# A nanobody against a helical surface of a bacterial protein

The starting design was a nanobody of 126 residues, modelled against the helices of a bacterial cytoplasmic protein. All structures and binding effects described here were computed; none was measured.

Target sequence: MPNTADKQTSPQQELIDAINQIMPFGKYQGRRLLELPEPYLVWFHKEGFPNNKLGRQLALIYEVKLNGLEGMLKPLLKRKAPK

Starting nanobody: QVQLQESGGGLVQPGSSLRLSCAASGFTSILYVIHWVRQAPGKGPEWVSIILVVLDETNYATSVKGRFSISRDNPSKTLYLQMNSLRPEDSAVYYCARLKGGPGVDLNDLGVYGYRGQGTQVTVSS

The predicted pose of the binder on its target:
């Protein structure tokens, strides 16, 4: 059967996970990554994102802000809130 | 490296339709964002539309909203700009492009689109 029941690592899910991730340390601990100030993300970009999952998520959020996509992605935060 | 190639331009009459293609390769980010930008002779560049491919989300400049739409053949392969009800003022060179980075960009400035092709000419003339 051509059932495409996919892995849980889809690009869509990876993006959704990143925007809903909580910053686990530092000055902005406890904020969603999407809510981090752009200058803070620019600093990470310049110095290097951590070499781990969080770092990849921060890099993704940096690109989101660079492209002005916060408004387009805010509805995906609501998807988490109902449950 | 990111490579973008536009095609499908041509000479058409007002009211006609035309579909442009954007062949894209070399993307390394799941945040796959493509812009369409156009420039007519003697005018400044004009942002036309954006697609966030991973979510299939789009937005359009007010001058083309309702007449232009973006579609794709398969995620991450070819993007199309469907242009309906074409007007003489739509005549321009059209680029599909990706931003090259930098804070606070002006989408009506071709310099912010470090990744784009040679463009494809659209001419709408009676």
């Amino acid at each position: 059967m051509p059932n495409t029941a996919d892995k849980q690592t889809s690009p869509q899910q990876e993006l959704i996970d990143a925007i809903n991730q909580i910053m686990p340390f530092g000055k902005y601990q406890g904020r969603r990554l999407l809510e981090l100030p752009e200058p803070y993300l620019v600093w990470f970009h310049k110095e290097g994102f951590p070499n781990n999952k969080l770092g990849r998520q921060l890099a993704l959020i940096y690109e989101v802000k660079l492209n002005g996509l916060e408004g387009m992605l805010k509805p995906l935060l609501k998807r988490k809130a109902p449950k | 490296q990111v490579q973008l190639q536009e095609s499908g331009g041509g000479l058409v009459q007002p009211g006609s339709s035309l579909r442009l293609s954007c062949a894209a390769s070399g993307f390394t980010s799941i945040l796959y964002v493509i812009h369409w930008v156009r420039q007519a002779p003697g005018k400044g560049p004009e942002w036309v539309s954006i697609i966030l491919v991973v979510l299939d989300e789009t937005n359009y400049a007010t001058s083309v909203k309702g007449r232009f739409s973006i579609s794709r053949d398969n995620p991450s392969k070819t993007l199309y700009l469907q242009m309906n009800s074409l007007r003489p003022e739509d005549s321009a060179v059209y680029y599909c492009a990706r931003l090259k980075g930098g804070p606070g960009v002006d989408l009506n400035d071709l310099g912010v689109y470090g990744y784009r092709g040679q463009g494809t000419q659209v001419t709408v003339s009676s």

Residues are numbered sequentially along each chain, without an antibody numbering scheme. In the nanobody's first binding loop, CDR1, Ile30 and Leu31 lay on a patch that included target Leu15 and Leu60. Ser29 hydrogen-bonded to target Glu63, and Val33 touched target Asn67. In CDR2, Val54 and Leu55 covered target Pro11, Gln12 and Leu15, while Leu52 and Glu57 met target Met72. Leu99 of CDR3 rested on target Asn67.

Each nanobody mutant was made from, and compared with, the best design so far, called the incumbent.

## 1. Positions 33, 35, 52 and 55

The first mutant carried glutamine in place of Val33 and His35, both near target Asn67, and tryptophan in place of Leu52 and Leu55, which between them touched target Met72, Gln12 and Leu15. It ranked far lower and could not be placed reliably on the target. Two indole rings may have crowded CDR2, although the glutamines could also have been responsible.

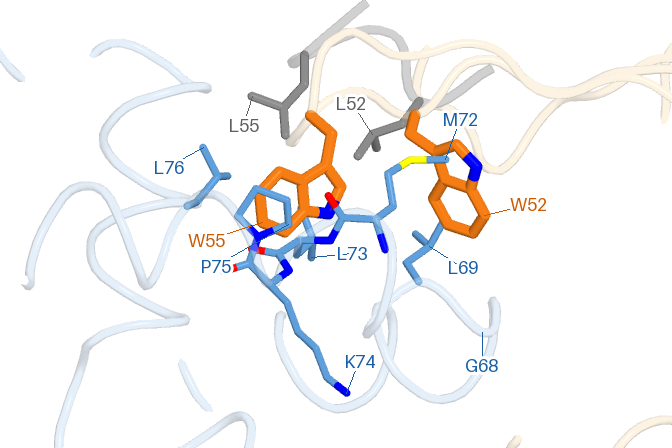
Trp52 and Trp55 are laid onto the earlier pose near target Leu69, Met72 and Leu73, with old side chains gray, new ones orange and target residues blue. The close-ups each come from a single predicted structure, whose polar contacts are dashed; a bond that most other predictions lack is treated as absent in the text.

## 2. Positions 35, 52 and 99

Threonine went in place of His35, tyrosine in place of Leu52 and isoleucine in place of Leu99. Leu52 had touched target Met72, and the others lay by target Asn67. Predicted affinity decreased sharply. Again no dependable pose emerged; both mutants had an aromatic residue at 52, but neither isolated its effect.

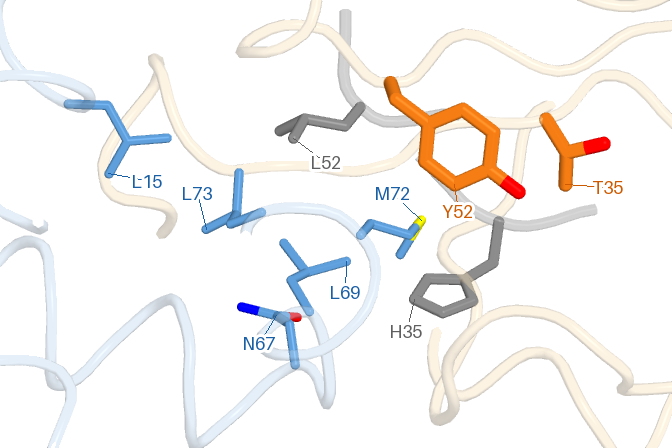
Tyr52 and Thr35 are shown with target Leu15, Asn67, Leu69 and Met72.

## 3. Position 103

This mutant had leucine in place of Pro103, a CDR3 residue that grazed target Glu38 and Leu66. It ranked about level, and the starting design stayed. The leucine lay against target Glu38, Val42, Tyr62, Lys65 and Leu66, so wider contact brought no clear benefit. Losing proline's rigidity may have offset the extra packing.

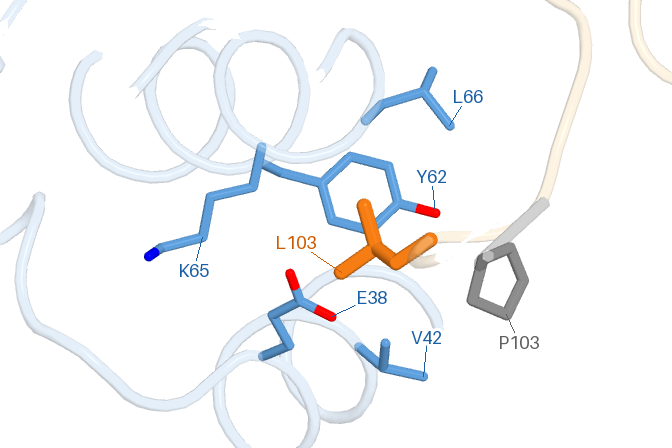
Leucine in place of Pro103 is shown with target Glu38, Val42, Tyr62, Lys65 and Leu66.

## 4. Position 33

Isoleucine was put in place of Val33, which touched target Asn67. The mutation was predicted to stabilize the complex, and this mutant became the incumbent. Ile33 kept that contact and reached target Glu63 and Leu69. Nanobody Leu52 also gained target Leu69, while Leu31 lost target Val64 and Leu69. One added carbon probably filled spare room while preserving valine's branched shape.

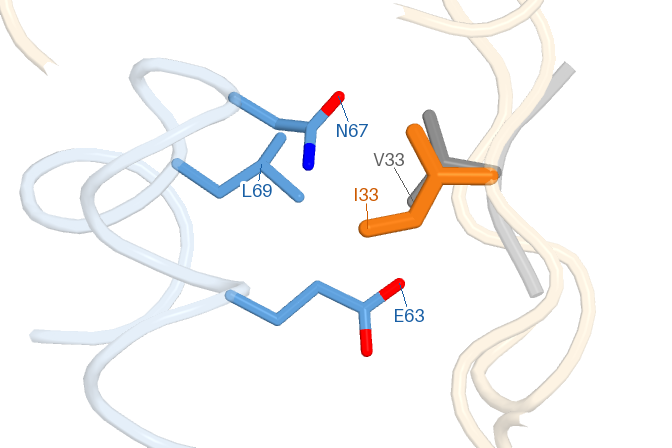
Isoleucine in place of Val33 is shown with target Glu63, Asn67 and Leu69.

## 5. Position 99

Next came tyrosine in place of Leu99, which now rested on target Leu66 and Asn67. The mutant was a poorer predicted binder. Tyrosine touched the same residues, but nanobody Pro103 lost contact with target Tyr62 and Leu66, suggesting that the ring displaced another part of CDR3.

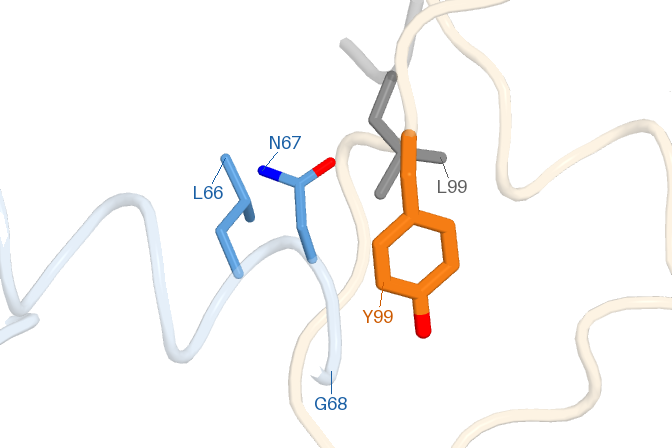
Tyrosine in place of Leu99 is shown with target Leu66, Asn67 and Gly68.

## 6. Positions 57, 103 and 105

Leucine went in place of both Glu57 and Pro103, and proline in place of Val105. Glu57 had touched target Met72, Pro103 had met target Glu38, Val42, Tyr62 and Leu66, and Val105 had no consistent partner. Predicted affinity increased, and all three mutations were carried forward.

Leu57 stayed on target Met72, which nanobody Leu52 left. Leu103 touched target Val42, and Pro105 took up target Leu66. Leucine may have suited the nonpolar methionine better than glutamate did, and the new proline may have braced CDR3, but the contributions were not separable.

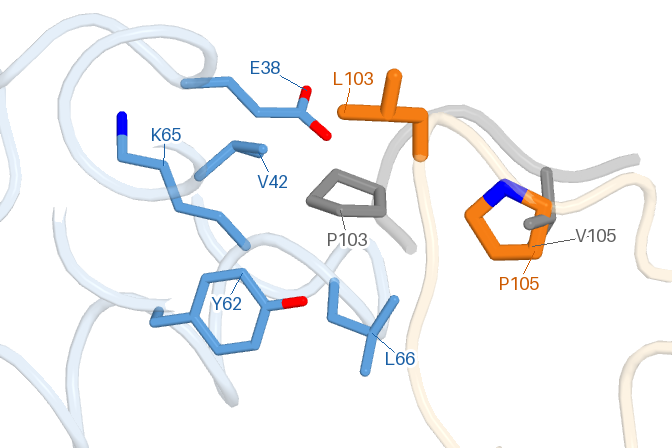
Leu103 and Pro105 are shown with target Glu38, Val42, Tyr62 and Leu66.

## 7. Positions 29, 57 and 99

This mutant combined glutamine in place of Ser29, glutamate in place of Leu57 and valine in place of Leu99. The old residues had contacted, respectively, target Glu63, Met72, and Leu66 with Asn67. The combination was predicted to destabilize the complex greatly.

Gln29 touched target Pro11 and lacked serine's hydrogen bond, Glu57 remained on target Met72, and Val99 no longer reached target Asn67. Ile33 lost target Glu63, although Leu103 gained contacts. Shortening residue 99 and returning a charge beside methionine were both plausible costs.

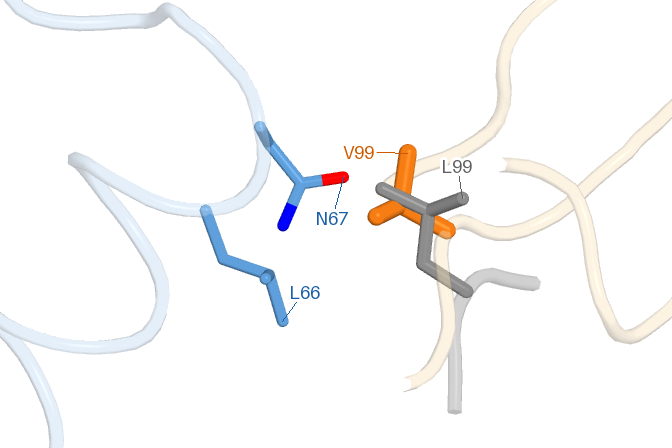
Valine in place of Leu99 is shown with target Leu66 and Asn67.

## 8. Positions 33, 57, 58 and 98

Histidine was put in place of Ile33, isoleucine in place of Leu57, tyrosine in place of Thr58 and lysine in place of Arg98. Ile33 had touched target Glu63, Asn67 and Leu69, residues 57 and 58 lay by target Met72, and Arg98 formed a salt bridge with target Glu63. The mutant ranked lower.

Contacts at 57 and 58 were unchanged, but neither His33 nor Lys98 held target Glu63. Nanobody His35 lost a hydrogen bond to target Asn67, and Ile50 and Leu52 left target Leu69. The new imidazole may have disturbed these neighbours, though no single mutation could be blamed.

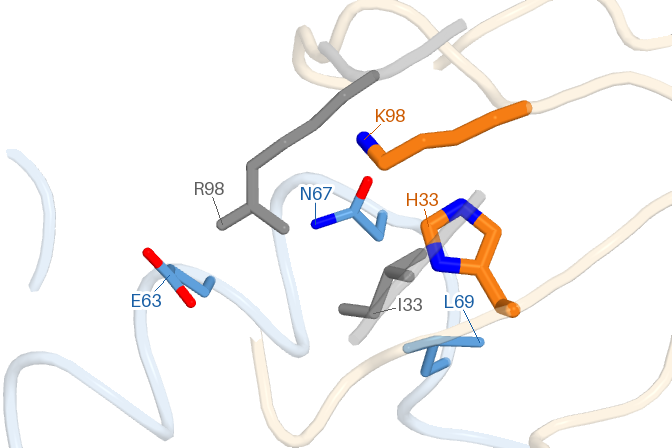
His33 and Lys98 are shown with target Glu63, Asn67 and Leu69.

## 9. Positions 30, 33 and 101

Leucine went in place of Ile30 and Gly101, and threonine in place of Ile33. Ile30 had lain on target Pro11, Glu14 and Leu60, Gly101 had skimmed target Leu66, and Ile33 had spanned target Glu63, Asn67 and Leu69. The result was a much poorer predicted binder.

Leu30 kept the same partners, and Leu101 met target Leu66 as Leu99 lost it. Thr33 hydrogen-bonded to target Asn67, but His35 ceased to. Giving up isoleucine's packing merely to exchange hydrogen bonds may have contributed to the loss.

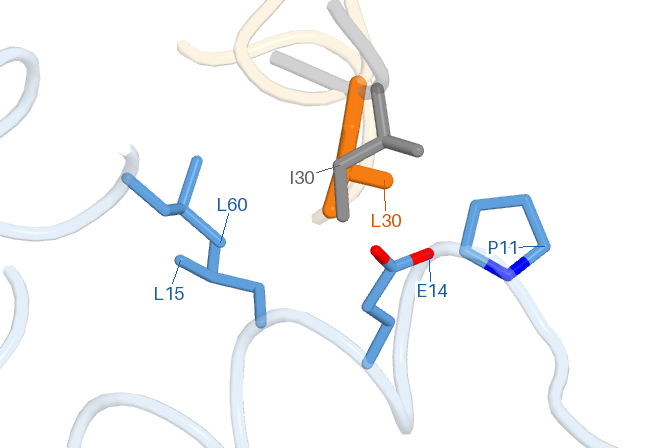
Leucine in place of Ile30 is shown with target Pro11, Glu14, Leu15 and Leu60.

## 10. Position 112

Alanine was put in place of Val112, a CDR3 residue without lasting target contact. Predicted affinity was essentially unchanged, and the incumbent stood. Alanine also stayed clear of the target, which probably explained the tolerance. A backbone hydrogen bond appeared between nanobody Gly102 and target Tyr62, without evident benefit.

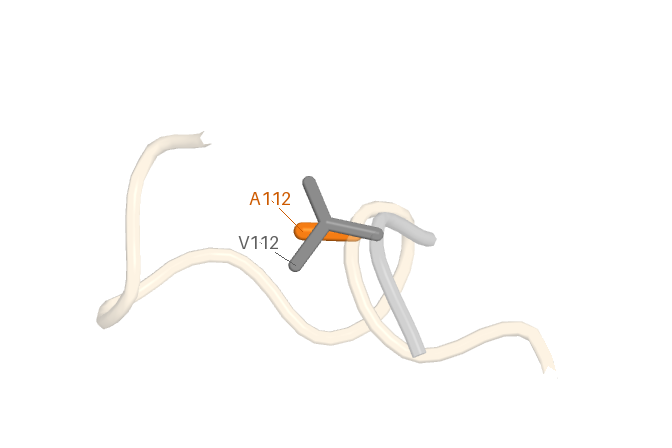
Alanine in place of Val112 is shown, with no target residue near enough to draw.

## 11. Positions 29, 30, 104 and 112

This mutant had aspartate in place of Ser29, valine in place of Ile30, serine in place of Gly104 and alanine in place of the noncontacting Val112. Ser29 had hydrogen-bonded to target Glu63, Ile30 had touched target Pro11, Glu14 and Leu60, and Gly104 had brushed target Glu38. The mutant ranked higher and became the incumbent.

Val30 kept isoleucine's partners, Ser104 made a backbone hydrogen bond to target Glu38, Leu103 gained target Pro39, and the Gly102 bond reappeared. Asp29 put a negative charge near target Glu63, normally a penalty. Better seating of CDR3 may have outweighed it, but only Ala112 had been tested alone, with little effect.

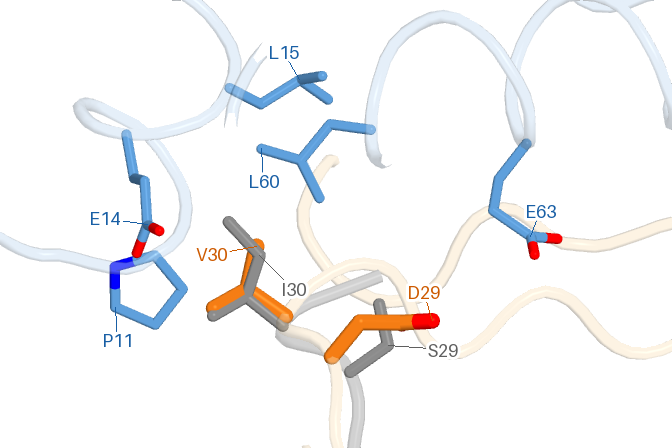
Val30 and Asp29 are shown with target Pro11, Glu14, Leu60 and Glu63.

## 12. Position 50

Threonine went in place of Ile50, a CDR2 residue lying against target Leu69. Predicted affinity decreased steeply. Threonine scarcely reached that leucine, and CDR3 lost contacts with target Pro39, Tyr62 and Leu66. The smaller, polar side chain probably left a hydrophobic surface poorly covered.

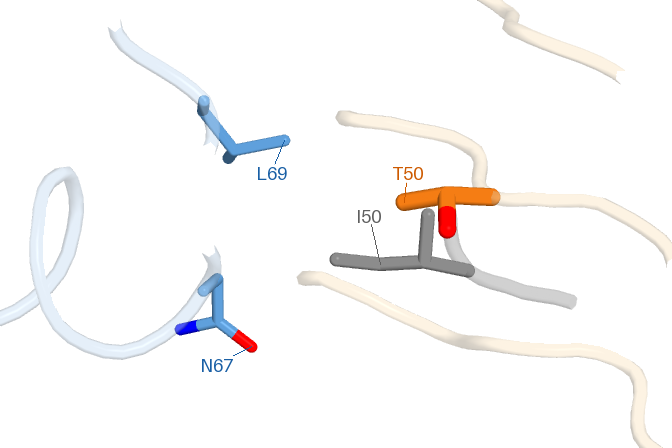
Threonine in place of Ile50 is shown with target Asn67 and Leu69.

## 13. Positions 35, 98, 99 and 103

The mutations were valine in place of His35, asparagine in place of Arg98, tyrosine in place of Leu99 and isoleucine in place of Leu103. His35 had hydrogen-bonded to target Asn67, and Arg98 had paired with target Glu63. Leu99 had touched target Leu66 and Asn67, and Leu103 target Glu38, Pro39 and Val42.

The mutant ranked far lower, with a pose too uncertain to interpret. Valine could not supply histidine's hydrogen bond, and Tyr99 had already been unfavourable alone, so several costs may have combined.

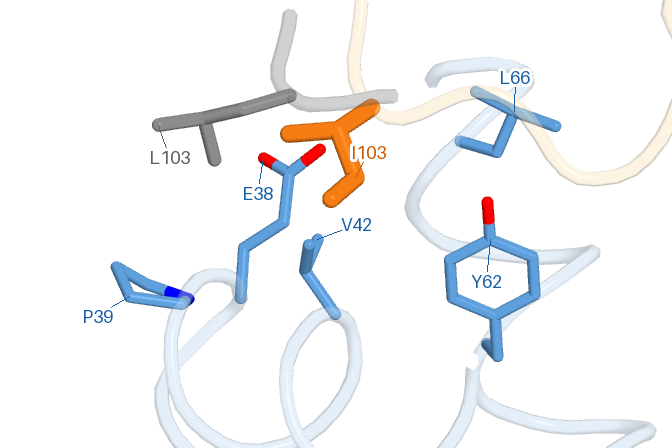
Isoleucine in place of Leu103 is laid onto the earlier pose beside target Glu38, Pro39 and Val42.

## 14. Position 33

Tyrosine was put in place of Ile33, which touched target Glu63, Asn67 and Leu69. This was predicted to destabilize the complex severely. Tyr33 hydrogen-bonded to target Asn67 and still touched target Leu69, but His35 lost its hydrogen bond. Nanobody Ile50 and Leu52 shifted from target Leu69 to target Met72 and Leu73, respectively. As with histidine here, a ring seemed to make room for itself at its neighbours' expense.

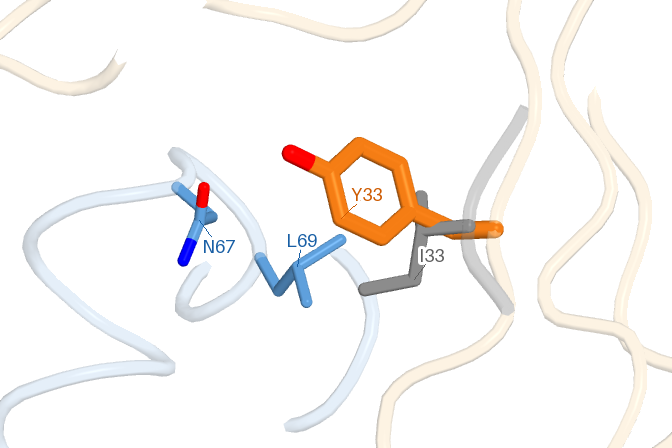
Tyrosine in place of Ile33 is shown with target Asn67 and Leu69, the old binder laid onto the new pose.

## 15. Serine at position 54

This mutant carried serine in place of Val54, which sat on target Pro11 and Gln12. Its rank hardly moved, and valine was retained. Serine touched only target Pro11, while Ile50 gained target Asn67 and Leu57 gained target Leu73. Valine's packing on the glutamine appeared dispensable, or was compensated elsewhere.

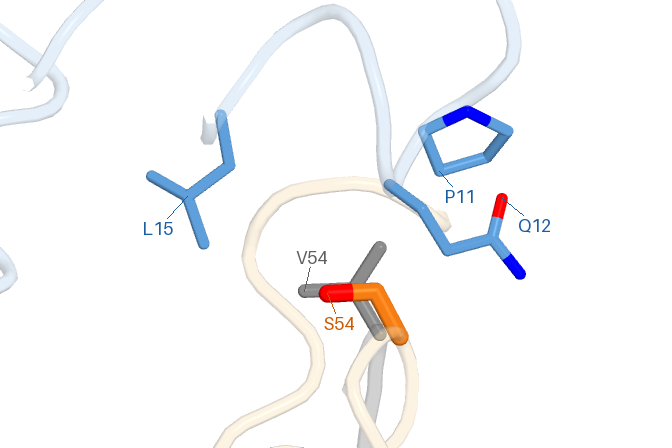
Serine in place of Val54 is shown with target Pro11, Gln12 and Leu15.

## 16. Histidine at position 54

Histidine then went in place of Val54, beside target Pro11 and Gln12. It gave a far poorer predicted binder. His54 kept both contacts and made a backbone hydrogen bond to target Gln12, so the contacts did not explain the decline.

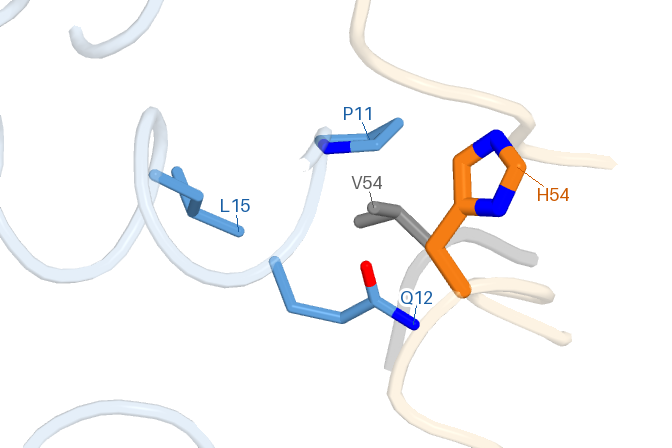
Histidine in place of Val54 is shown with target Pro11, Gln12 and Leu15.

## 17. Isoleucine at position 54

Isoleucine in place of Val54 lengthened the side chain facing target Pro11 and Gln12. Predicted affinity stayed about the same, and the mutation was not kept. Ile54 held both partners, reached target Leu15 and made the backbone bond to target Gln12. Nanobody Val30 lost target Glu14, perhaps cancelling any gain.

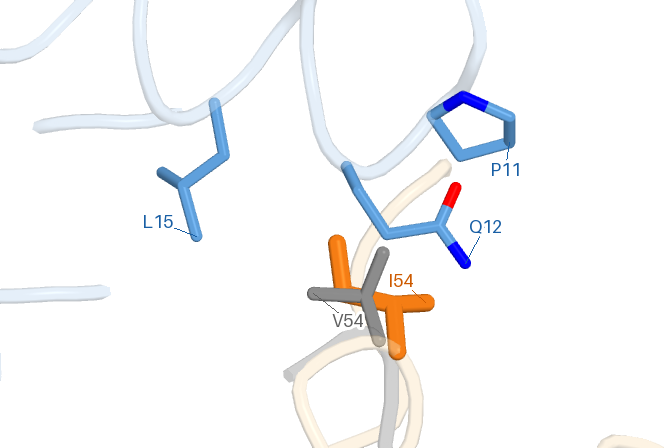
Isoleucine in place of Val54 is shown with target Pro11, Gln12 and Leu15.

## 18. Tyrosine at position 54

With tyrosine in place of Val54, the same contact with target Pro11 and Gln12 was varied again. The mutant ranked much lower. Tyr54 kept those partners and made the backbone bond, and Leu57 gained target Leu73, so no lost contact accounted for the result. Since serine and isoleucine were tolerated and both rings were not, a rigid, flat side chain may have fitted only with strain.

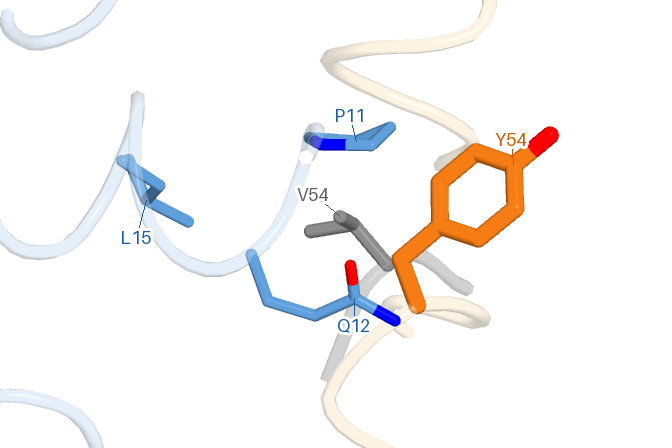
Tyrosine in place of Val54 is shown with target Pro11, Gln12 and Leu15.

## 19. Position 98

Lysine was put in place of Arg98, the CDR3 residue salt-bridged to target Glu63. The mutant was a better predicted binder and became the incumbent. Lys98 made only glancing contact with that glutamate, leaving the gain unexplained by contacts. Lysine may have kept a useful positive charge while being easier to accommodate. Its presence in mutant 8 showed that a mutation can be discarded in one combination yet help in another setting.

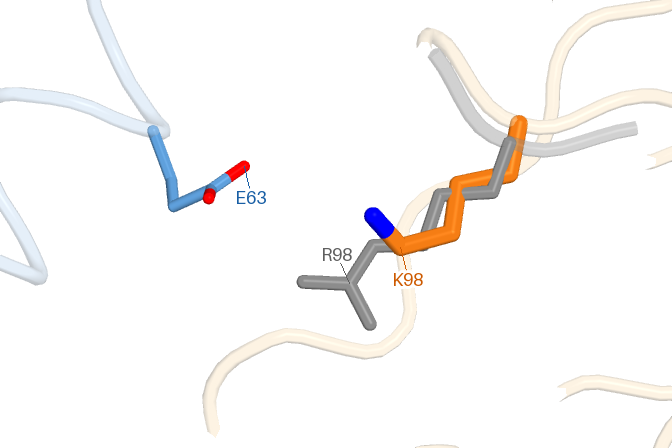
Lysine in place of Arg98 is shown with target Glu63.

## The final design and the target's preferences

Mutant 19 was the best design overall, ranking far higher than the start, with a confidently predicted interface. It carried Asp29, Val30, Ile33, Leu57, Lys98, Leu103, Ser104, Pro105 and Ala112.

Final nanobody: QVQLQESGGGLVQPGSSLRLSCAASGFTDVLYIIHWVRQAPGKGPEWVSIILVVLDLTNYATSVKGRFSISRDNPSKTLYLQMNSLRPEDSAVYYCAKLKGGLSPDLNDLGAYGYRGQGTQVTVSS

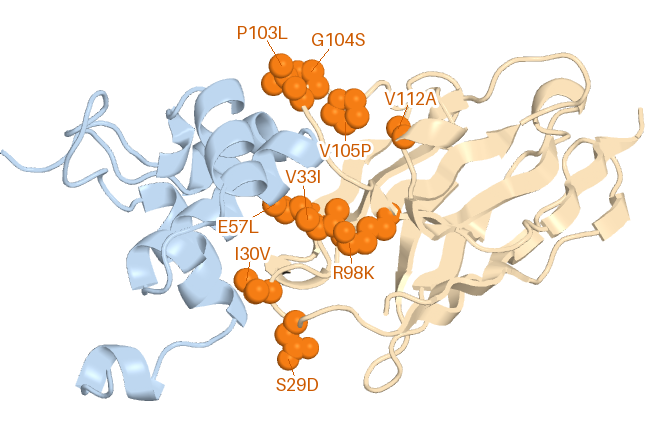
The final complex is shown with the target pale blue, the binder pale orange and side chains that differ from the start as orange spheres.

The predictions favoured aliphatic side chains around target Leu66, Asn67 and Leu69. Single mutations supported isoleucine at nanobody positions 33 and 50 and leucine at 99. Beside them, His35 supplied a hydrogen bond to target Asn67 that several lower-ranked mutants lost.

Nonpolar residues at nanobody positions 30, 31, 52, 54 and 55 covered the region of target Pro11, Leu15 and Leu60, while Leu57 covered target Met72 and Leu73. In CDR3, Leu103 and Pro105 provided packing, and Gly102 and Ser104 hydrogen-bonded to target Tyr62 and Glu38, respectively. The mutations retained in these regions were favoured only as groups. At nanobody position 98, lysine was preferred to arginine despite the lost salt bridge.

The predictions argued against aromatic rings at nanobody positions 33, 54 and 99, and against a small polar residue at 50. An added contact or hydrogen bond was no assurance of higher predicted affinity, particularly when it displaced the packing around target Leu69.